# Mutating a minibinder at the face of a carrier domain

The starting design was an 89-residue helical minibinder, which rested mainly through its third and fourth helices, and the loop between them, on a carrier domain-containing protein from Candidatus Kaiserbacteria. All structures and outcomes described here were predicted by computation, and none was measured in an assay.

Target sequence: MSKNQKHQDVRRWLIEWFGHQVAGGEVEVERHAGDNYFDRGWIDSLSVITLISALEDEFEIHFSNEEFQERSFATIDGLAEIIEKKRKKR

Starting binder sequence: PEKLKEVLERLLERMGNPELKERAARQFPKALEILEENFPEEEIDAFADEVEEALEILENNPRASPSTYDIMAQAVVKALEERFGIPLN

The predicted pose of the binder on its target:
């Protein structure tokens, strides 16, 4: 991983972030990147605020209420797409 | 349950969307009433600590916007349903 780079792939960033918290690490997380991470028990409804804060800071974005309510928000793959879309619209 | 009430009022003050803020302003007192009637104070205070920790994460992040607090209010409502069985939607 390149130090001091802000060009890291969003999907990879998410896999690493969850990998620090999930038994089995990044390999297990990547295997299930399409799954609902609340359903897998990796994070809960209130603690997701930590993730959102980290993403808004890291990628300099703000999520809308509508984006939070999207079904795809609750998967690593879907969340990565939402963030990439927001970054391209800047 | 005085702590949870105070924390939820701080959250409401930070919210940006008027419709969501008004909905939460009605939902939170209802949830507090149900919690006080049905759950021990220790359990309510533990939840308040978790909400406060989440709120402080946002308050300490200079990039947090009013929409982030709107999202947090929804997260609190979901947590109330999941942990205490309180249907607020």
């Amino acid at each position: 991983m390149s130090k001091n780079q802000k060009h890291q792939d969003v999907r990879r960033w998410l896999i690493e972030w969850f990998g620090h918290q999930v038994a089995g690490g990044e390999v297990e997380v990547e295997r299930h990147a399409g799954d609902n991470y609340f359903d897998r028990g990796w994070i809960d409804s209130l603690s997701v605020i930590t993730l959102i804060s980290a993403l808004e800071d890291e990628f300099e974005i703000h999520f809308s209420n509508e984006e939070f309510q999207e079904r795809s928000f609750a998967t690593i793959d879907g969340l990565a797409e939402i963030i990439e879309k927001k970054r391209k619209k800047r | 349950p005085e702590k949870l009430k105070e924390v939820l009022e701080r959250l409401l003050e930070r919210m940006g969307n008027p419709e969501l803020k008004e909905r939460a302003a009605r939902q939170f007192p209802k949830a507090l009433e149900i919690l006080e009637e049905n759950f021990p104070e220790e359990e309510i205070d533990a939840f308040a600590d978790e909400v406060e920790e989440a709120l402080e994460i946002l308050e300490n992040n200079p990039r947090a916007s009013p929409s982030t607090y709107d999202i947090m209010a929804q997260a609190v409502v979901k947590a109330l349903e999941e942990r205490f069985g309180i249907p607020l939607n």

Binder Phe47 and Val51 lay against target Leu46, while binder Ala54, Leu58, Met72 and Ala75 surrounded target Ile49. Binder Ile71, Gln74 and Lys78 met target Phe68. In the connecting loop, Asn61 hydrogen-bonded to target Ser53, and Arg63 lay along the target's acidic Glu56, Asp57 and Glu60.

Each mutant carried two mutations in the binder and was compared with the best design so far, the incumbent.

## The helical face and its edges

The first mutant, Leu20 to His with Ile57 to Asn, ranked worse than the starting design. His20 still lay against target Asn65, as the leucine had. Ile57 had packed against target Thr50, whereas Asn57 only grazed Thr50 and Ser53. Lost nonpolar packing was a plausible cause, although the histidine may have contributed.

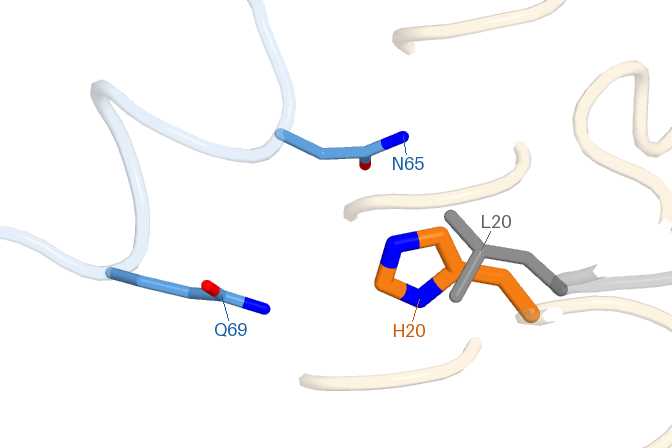
Leu20 to His beside target Asn65 and Gln69, with the old side chain gray, the new one orange and target residues blue. The close-ups each come from a single predicted structure, whose polar contacts are dashed; the text counts only contacts that most of the models share.

With Met72 to Arg and Ala75 to Gly, predicted affinity fell sharply. Both original residues had touched target Ile49, and the mutant could not be placed reliably on the target. Arginine brought a charge to a hydrophobic patch, while glycine removed a methyl group and tends to loosen helices. Either could have been responsible.

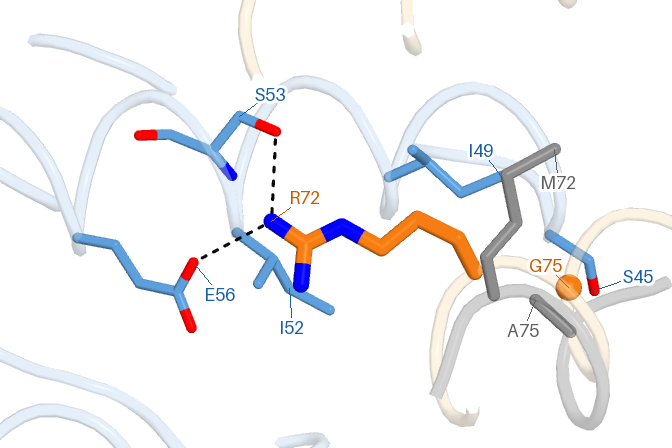
Met72 to Arg and Ala75 to Gly near target Ser45, Ile49, Ile52, Ser53 and Glu56.

Glu50 to Lys with Ile57 to Leu was predicted to be neutral. Position 50 hardly reached target Leu46 with either charge. Leu57 preserved the packing on target Thr50 and extended it to Ser53, as suited a conservative exchange. Elsewhere, binder Thr68 stopped packing on target Glu56 and binder Arg83 lost its salt bridge to target Asp44, without evident net cost.

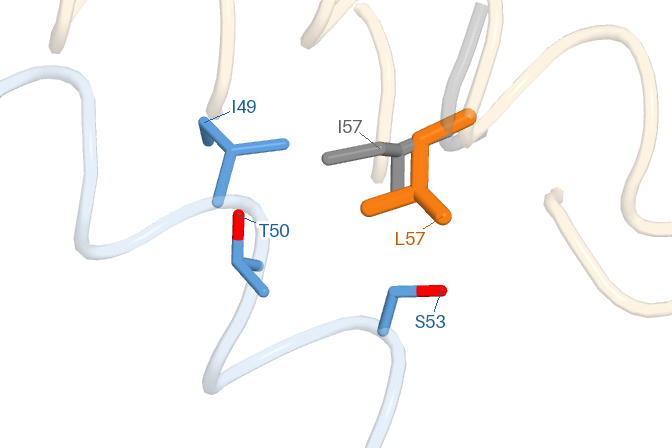
Ile57 to Leu beside target Ile49, Thr50 and Ser53.

The mutant combining Leu20 to Arg and Ser67 to Leu ranked far worse. Arg20 kept the contact with target Asn65. Ser67, however, had hydrogen-bonded to the backbone of target Phe63, and the leucine merely brushed Phe63 and Asn65. Binder Thr68 also lost its packing on target Glu56. A bulky side chain may have fitted poorly at the start of helix 4, but its effect was not separated from the arginine's.

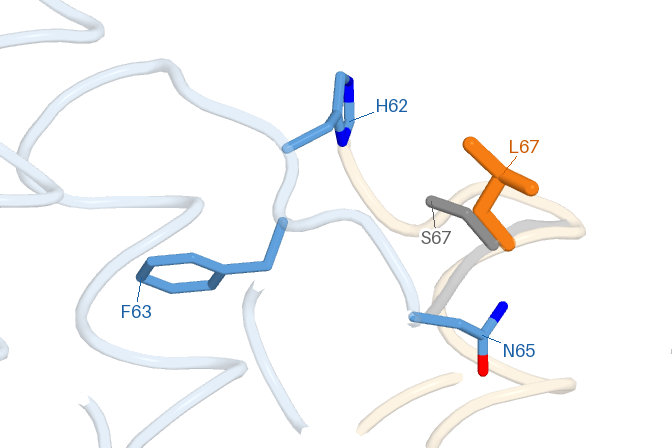
Ser67 to Leu near target His62, Phe63 and Asn65.

Arg63 to Tyr and Lys78 to Tyr left the ranking essentially unchanged. Tyr63 covered the same acidic target residues as the arginine, exchanging a hydrogen bond to the backbone of Glu56 for one from its own backbone to target His62. Tyr78 stayed on target Phe68 and added a hydrogen bond to Gln69, while binder Ile57 came off target Thr50. Neither positive charge appeared essential.

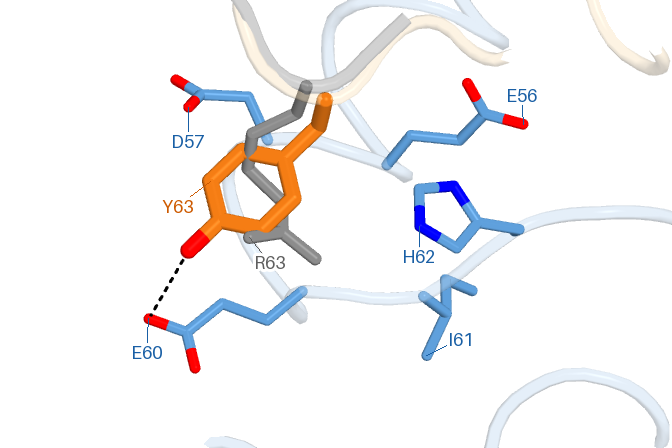
Arg63 to Tyr along target Glu56, Asp57, Glu60 and His62.

## Around target Leu46 and Ile49

Ala54 to Lys with Ala75 to Gln outperformed the starting design in silico and became the incumbent. Each alanine had touched only target Ile49. Lys54 spanned target Leu46, Ser47 and Ile49, while Gln75 packed against target Val48, Ile49 and Phe68 and hydrogen-bonded to the backbone of Ser45. Both new side chains had a nonpolar stem and a polar tip, which probably let them cover the hydrophobic patch while suiting its polar border.

Elsewhere, binder Glu50 settled against target Leu46 and binder Arg63 gained a salt bridge to target Asp57, though binder Gln74 left target Phe68. The gain could not be assigned to either mutation alone.

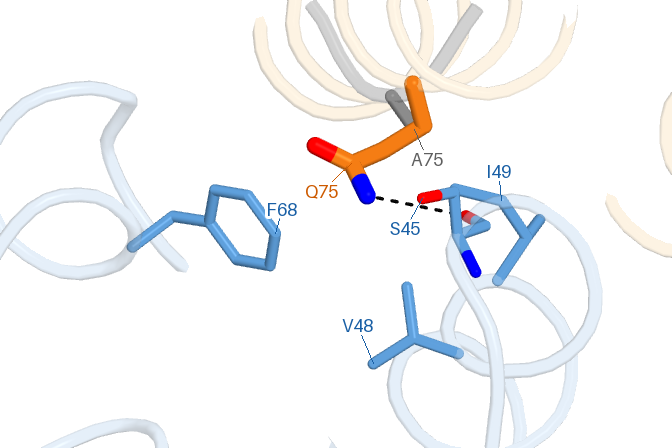
Ala75 to Gln among target Ser45, Val48, Ile49 and Phe68.

Val51 to Tyr with Arg63 to Phe was predicted to be strongly deleterious, and no dependable binding arrangement emerged. In the incumbent, Val51 only skimmed target Leu46, and Arg63 formed salt bridges with target Asp57 and Glu60. Since an aromatic ring had already been tolerated at 63, crowding by Tyr51 was a reasonable suspicion, though an unconfirmed one.

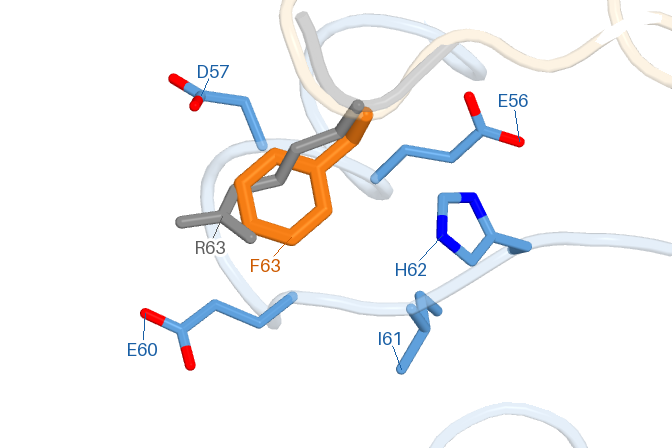
Arg63 to Phe, overlaid on the incumbent's pose, beside target Glu56, Asp57, Glu60 and His62.

Predicted affinity fell with Gln75 to Val and Ala79 to Met. Valine touched target Ser45, Leu46 and Phe68, but gave up Val48, Ile49 and the backbone hydrogen bond. Met79 added target Ser45 to the alanine's contact with Leu46. Meanwhile binder Phe47 and Glu50 came away from Leu46, and binder Glu82 lost its hydrogen bond to Ser45, suggesting that the new shapes displaced their neighbors.

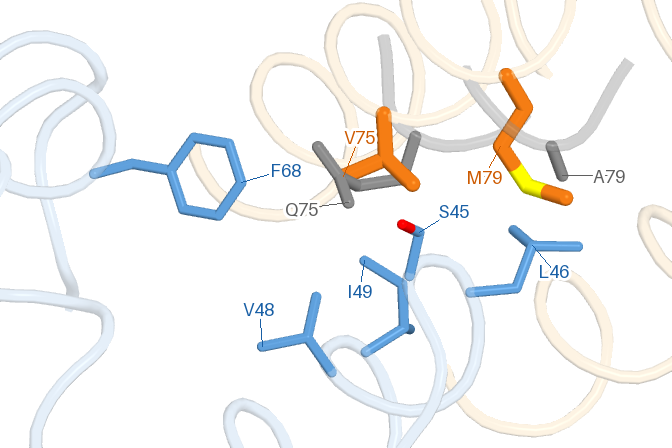
Gln75 to Val and Ala79 to Met facing target Ser45, Leu46, Val48, Ile49 and Phe68.

Ile71 to Leu together with Gln75 to Leu also underperformed in silico. Leu71 retained the packing on target Phe68. Leu75 covered target Ser45, Val48 and Ile49, but missed Phe68 and could not hydrogen-bond through its side chain. New contacts from binder Thr68 to target Ile52, and from binder Asp70 to target Asn65, did not compensate. The two results at 75 hinted that glutamine's amide offered something that a purely nonpolar side chain could not.

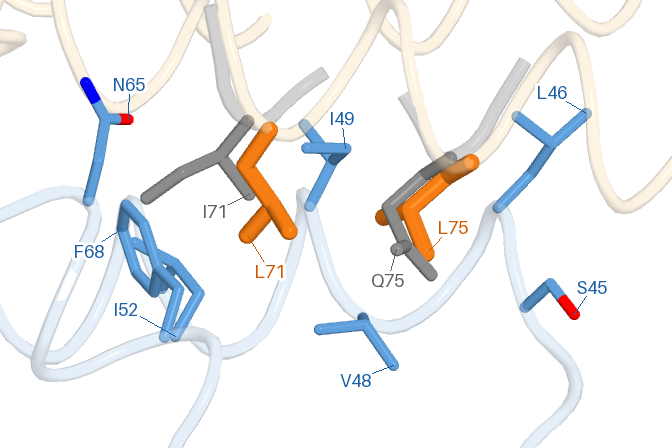
Gln75 to Leu and Ile71 to Leu near target Ser45, Val48, Ile49 and Phe68.

## The connecting loop and its neighbors

For Arg63 to Gln with Ala64 to Ser, predicted affinity rose, and this mutant replaced the incumbent. Gln63 gave up the salt bridges to target Asp57 and Glu60 but still lay against both, added packing on Glu56 and His62, and kept the backbone hydrogen bond to His62. Ser64, like the alanine, scarcely touched target Glu56. Exposed salt bridges often contribute little because water competes for the charges, which may explain why they were dispensable. The contacts did not reveal which mutation supplied the gain.

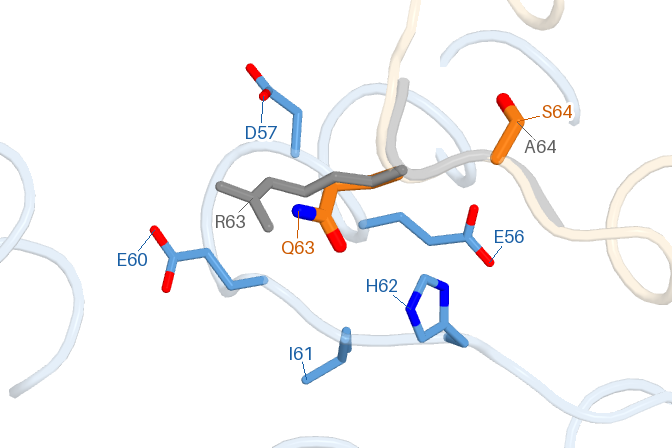
Arg63 to Gln and Ala64 to Ser beside target Glu56, Asp57, Glu60 and His62.

Asn61 to Asp with Lys78 to Met ranked far below the new incumbent. Asn61 had hydrogen-bonded to both the side chain and the backbone of target Ser53. Aspartate, lacking the amide's donor group, kept only the side-chain bond and placed a negative charge near target Glu56. Met78 largely lost the lysine's contact with target Ser45, although binder Gln75 gained packing there. The lost bond and the repulsion offered the likeliest explanation.

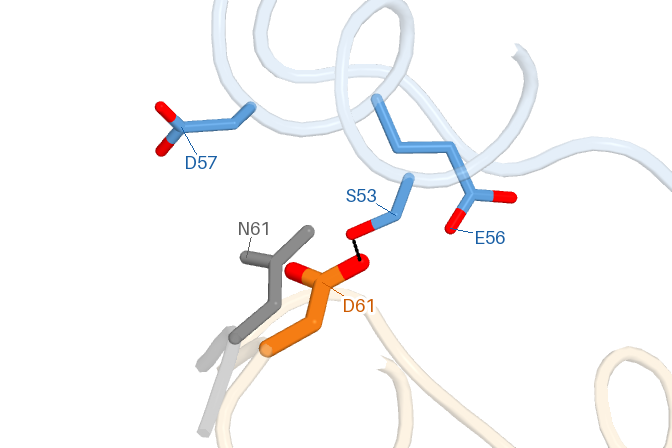
Asn61 to Asp near target Ser53, Glu56 and Asp57.

A steep fall in predicted affinity followed Phe47 to Ile with Gln63 to Tyr. The original residues had rested on target Leu46 and on the acidic stretch beside His62, respectively, but the mutant's position on the target was uncertain. Tyrosine at 63 had been tolerated in an earlier background, so the β-branched Ile47 may have disturbed its helix. No contacts were available to test that idea.

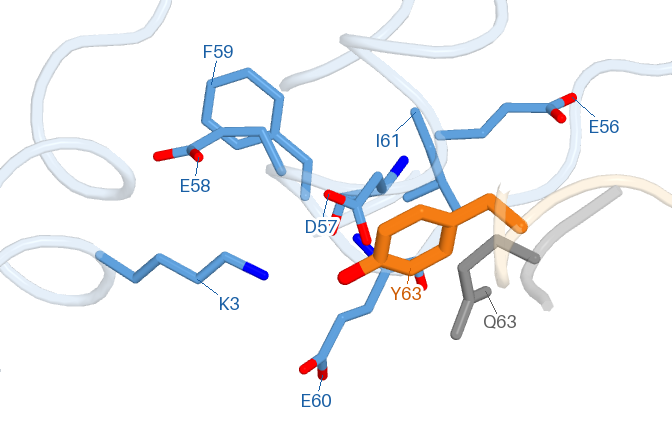
Gln63 to Tyr, overlaid on the incumbent's pose, near target Glu56, Asp57, Glu60 and Ile61.

Phe47 to Leu with Gln74 to Leu ranked level with the incumbent, which was retained. Leu47 barely reached target Leu46, and Leu74 lost glutamine's hydrogen bond to target Asn65. The contact from binder Gln63 to target His62 and the bond from binder Glu82 to target Ser45 also disappeared. These losses may have been offset as binder Lys54 hydrogen-bonded to target Thr50 and binder Ile71 reached target Phe63 and Asn65.

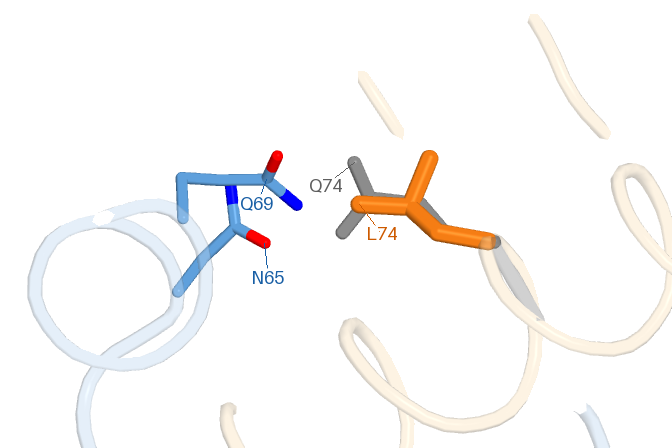
Gln74 to Leu beside target Asn65 and Gln69.

Gln63 to Ala and Ser67 to Ala were together predicted to be neutral. Ala63 packed only on target Glu56, yet retained the backbone hydrogen bond to His62, which needed no particular side chain. Ser67 by now only grazed target Phe63 and Ser64, and alanine sat just as lightly. Small residues seemed sufficient at both sites, arguing against a large contribution from Gln63's extra packing.

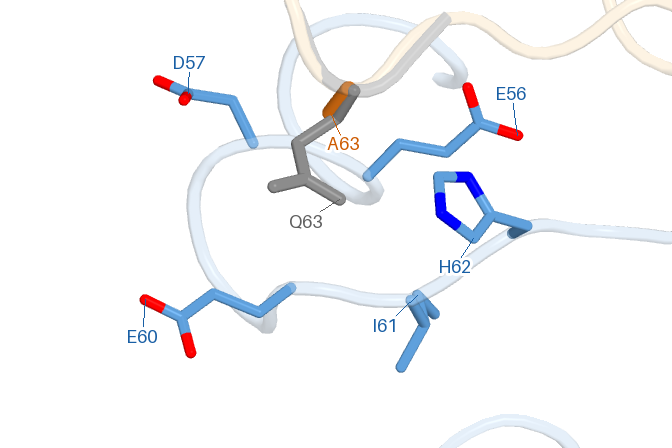
Gln63 to Ala along target Glu56, Asp57, Glu60 and His62.

## Along helices 3 and 4

Predicted affinity held steady with Phe47 to Met and Lys54 to Arg. Methionine took over the packing on target Leu46. Arg54 kept the lysine's contact with target Ile49, touched Ser47 and hydrogen-bonded to Thr50, while binder Ile71 gained target Asn65. Each mutation preserved the general character of its side chain, and the added contacts brought no evident benefit.

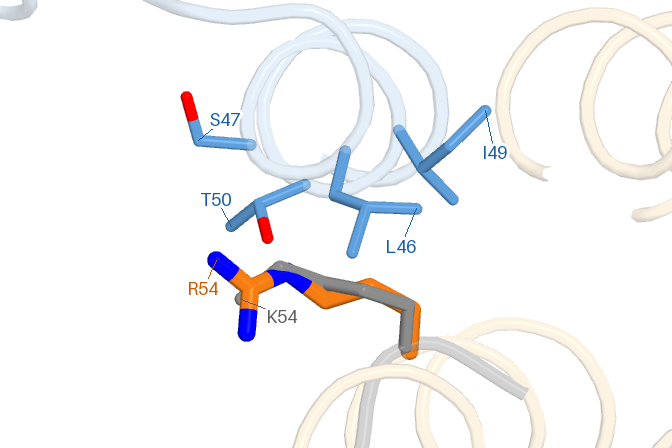
Lys54 to Arg beside target Leu46, Ser47, Ile49 and Thr50.

The mutant with Ile57 to Pro and Ile71 to Leu ranked worse. Position 57 touched the target only lightly before and after, and Leu71 added target Ile49 to its contact with Phe68. Binder Ser67 and Gln75 also gained packing. However, binder Asn61 lost its hydrogen bonds to target Ser53, and binder Gln63 left target Glu56. Proline lacks the backbone NH that a helix needs and may have shifted the following loop, although Leu71 had also appeared in an earlier unfavorable pair.

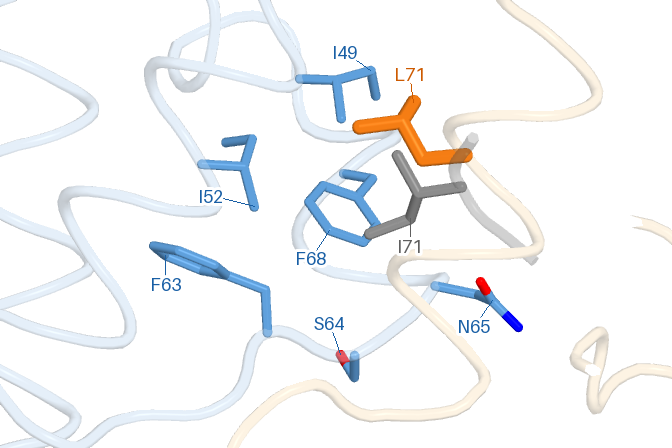
Ile71 to Leu near target Ile49, Ile52, Asn65 and Phe68.

Ser65 to Asn with Ala79 to Leu underperformed by a wide margin in silico. Asn65 added a hydrogen bond to the serine's packing on target His62, and Leu79 still touched target Leu46. Despite new packing by binder Ile71 and Gln75, binder Phe47 lost target Leu46, Gln75 lost target Ile49, and Gln63 lost target His62. Phe47 had also come away in the Met79 mutant, suggesting that a large residue at 79 wedged the surfaces apart.

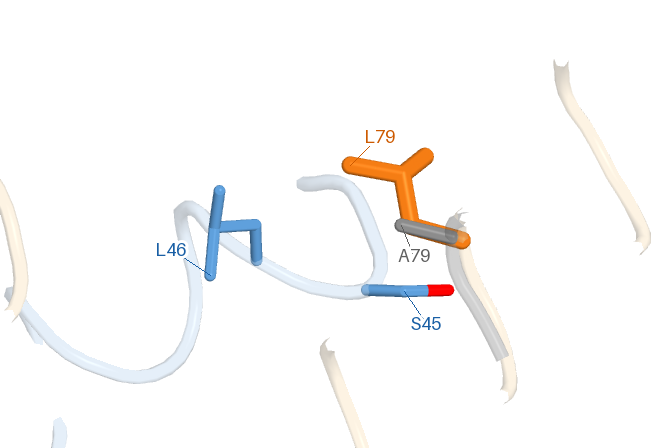
Ala79 to Leu beside target Ser45 and Leu46.

Lys54 to Arg with Asn61 to Ile was predicted to be deleterious. Arg54 lay on target Ser47 and Ile49, while Ile61 could pack on target Ser53 but could not reproduce the asparagine's hydrogen bonds. Binder Gln63 lost target Glu56, Glu60 and His62, and new packing by binder Val51 and Ile71 did not make up for it. Because Arg54 had been tolerated before, the loss of Asn61 was the more probable cause.

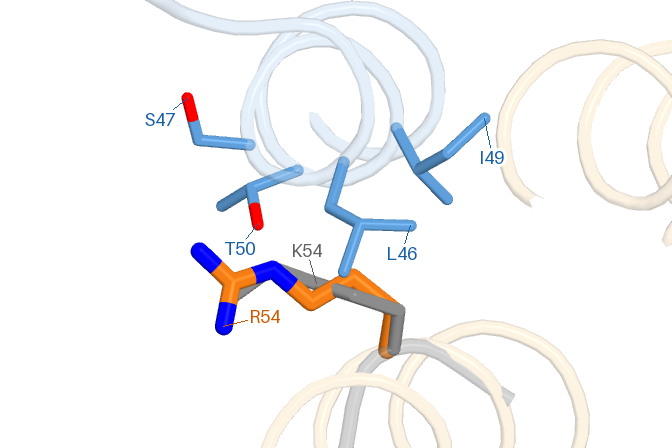
Lys54 to Arg near target Leu46, Ser47, Ile49 and Thr50.

Phe47 to Trp with Lys54 to Arg made no appreciable difference to the ranking. Tryptophan maintained the packing on target Leu46, and Arg54 spread from target Ile49 to Leu46 and Ser47, with a hydrogen bond to Thr50. Binder Ile71 gained target Asn65, but binder Ala79 lost Leu46 and binder Arg83 lost its salt bridge to target Asp44. The larger side chains seemed to redistribute contacts without improving the fit.

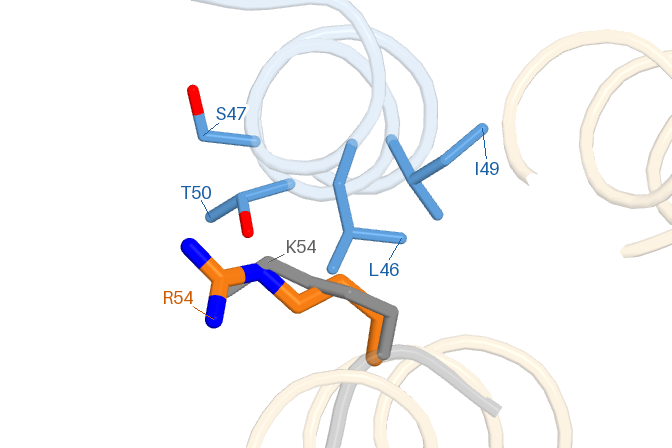
Lys54 to Arg facing target Leu46, Ser47, Ile49 and Thr50.

## What the target wants from a binder

The best design carried Ala54 to Lys, Arg63 to Gln, Ala64 to Ser and Ala75 to Gln. It ranked far better than the starting design, and its interface was predicted with confidence.

Final binder sequence: PEKLKEVLERLLERMGNPELKERAARQFPKALEILEENFPEEEIDAFADEVEEKLEILENNPQSSPSTYDIMAQQVVKALEERFGIPLN

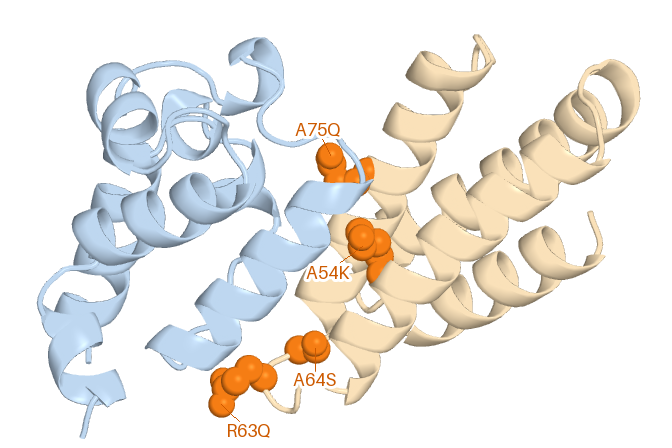
The final complex, with the target pale blue, the binder pale orange and the side chains that differ from the start as orange spheres.

Because mutations came in pairs, preferences at single positions remained inferences. The predictions favored thorough coverage of target Leu46, Ile49 and Phe68. Binder Leu58, Met72 and Ile71 supplied nonpolar packing, and position 47 accepted Phe, Leu, Met or Trp. Long side chains with polar tips suited the border: Lys or Arg at 54, and Gln at 75, where it reached the backbone of target Ser45.

The predictions also favored Asn61 as a neutral hydrogen-bonding partner for target Ser53, and small residues at 65, 67 and 79. Position 63 needed no positive charge despite its acidic surroundings, and Gln or Ala served there alongside Ser64. Binder Thr68 kept a hydrogen bond to target Glu56, while the polar contacts of Gln74, Glu82 and Arg83 could each be lost without an evident net penalty.

The features to avoid, by these predictions, were a negative or nonpolar residue at 61, a purely hydrophobic replacement for Gln75, and added bulk at 51, 67 or 79. Arginine at 72, isoleucine at 47, and proline or glycine within the contacting helices likewise appeared only in mutants that ranked worse.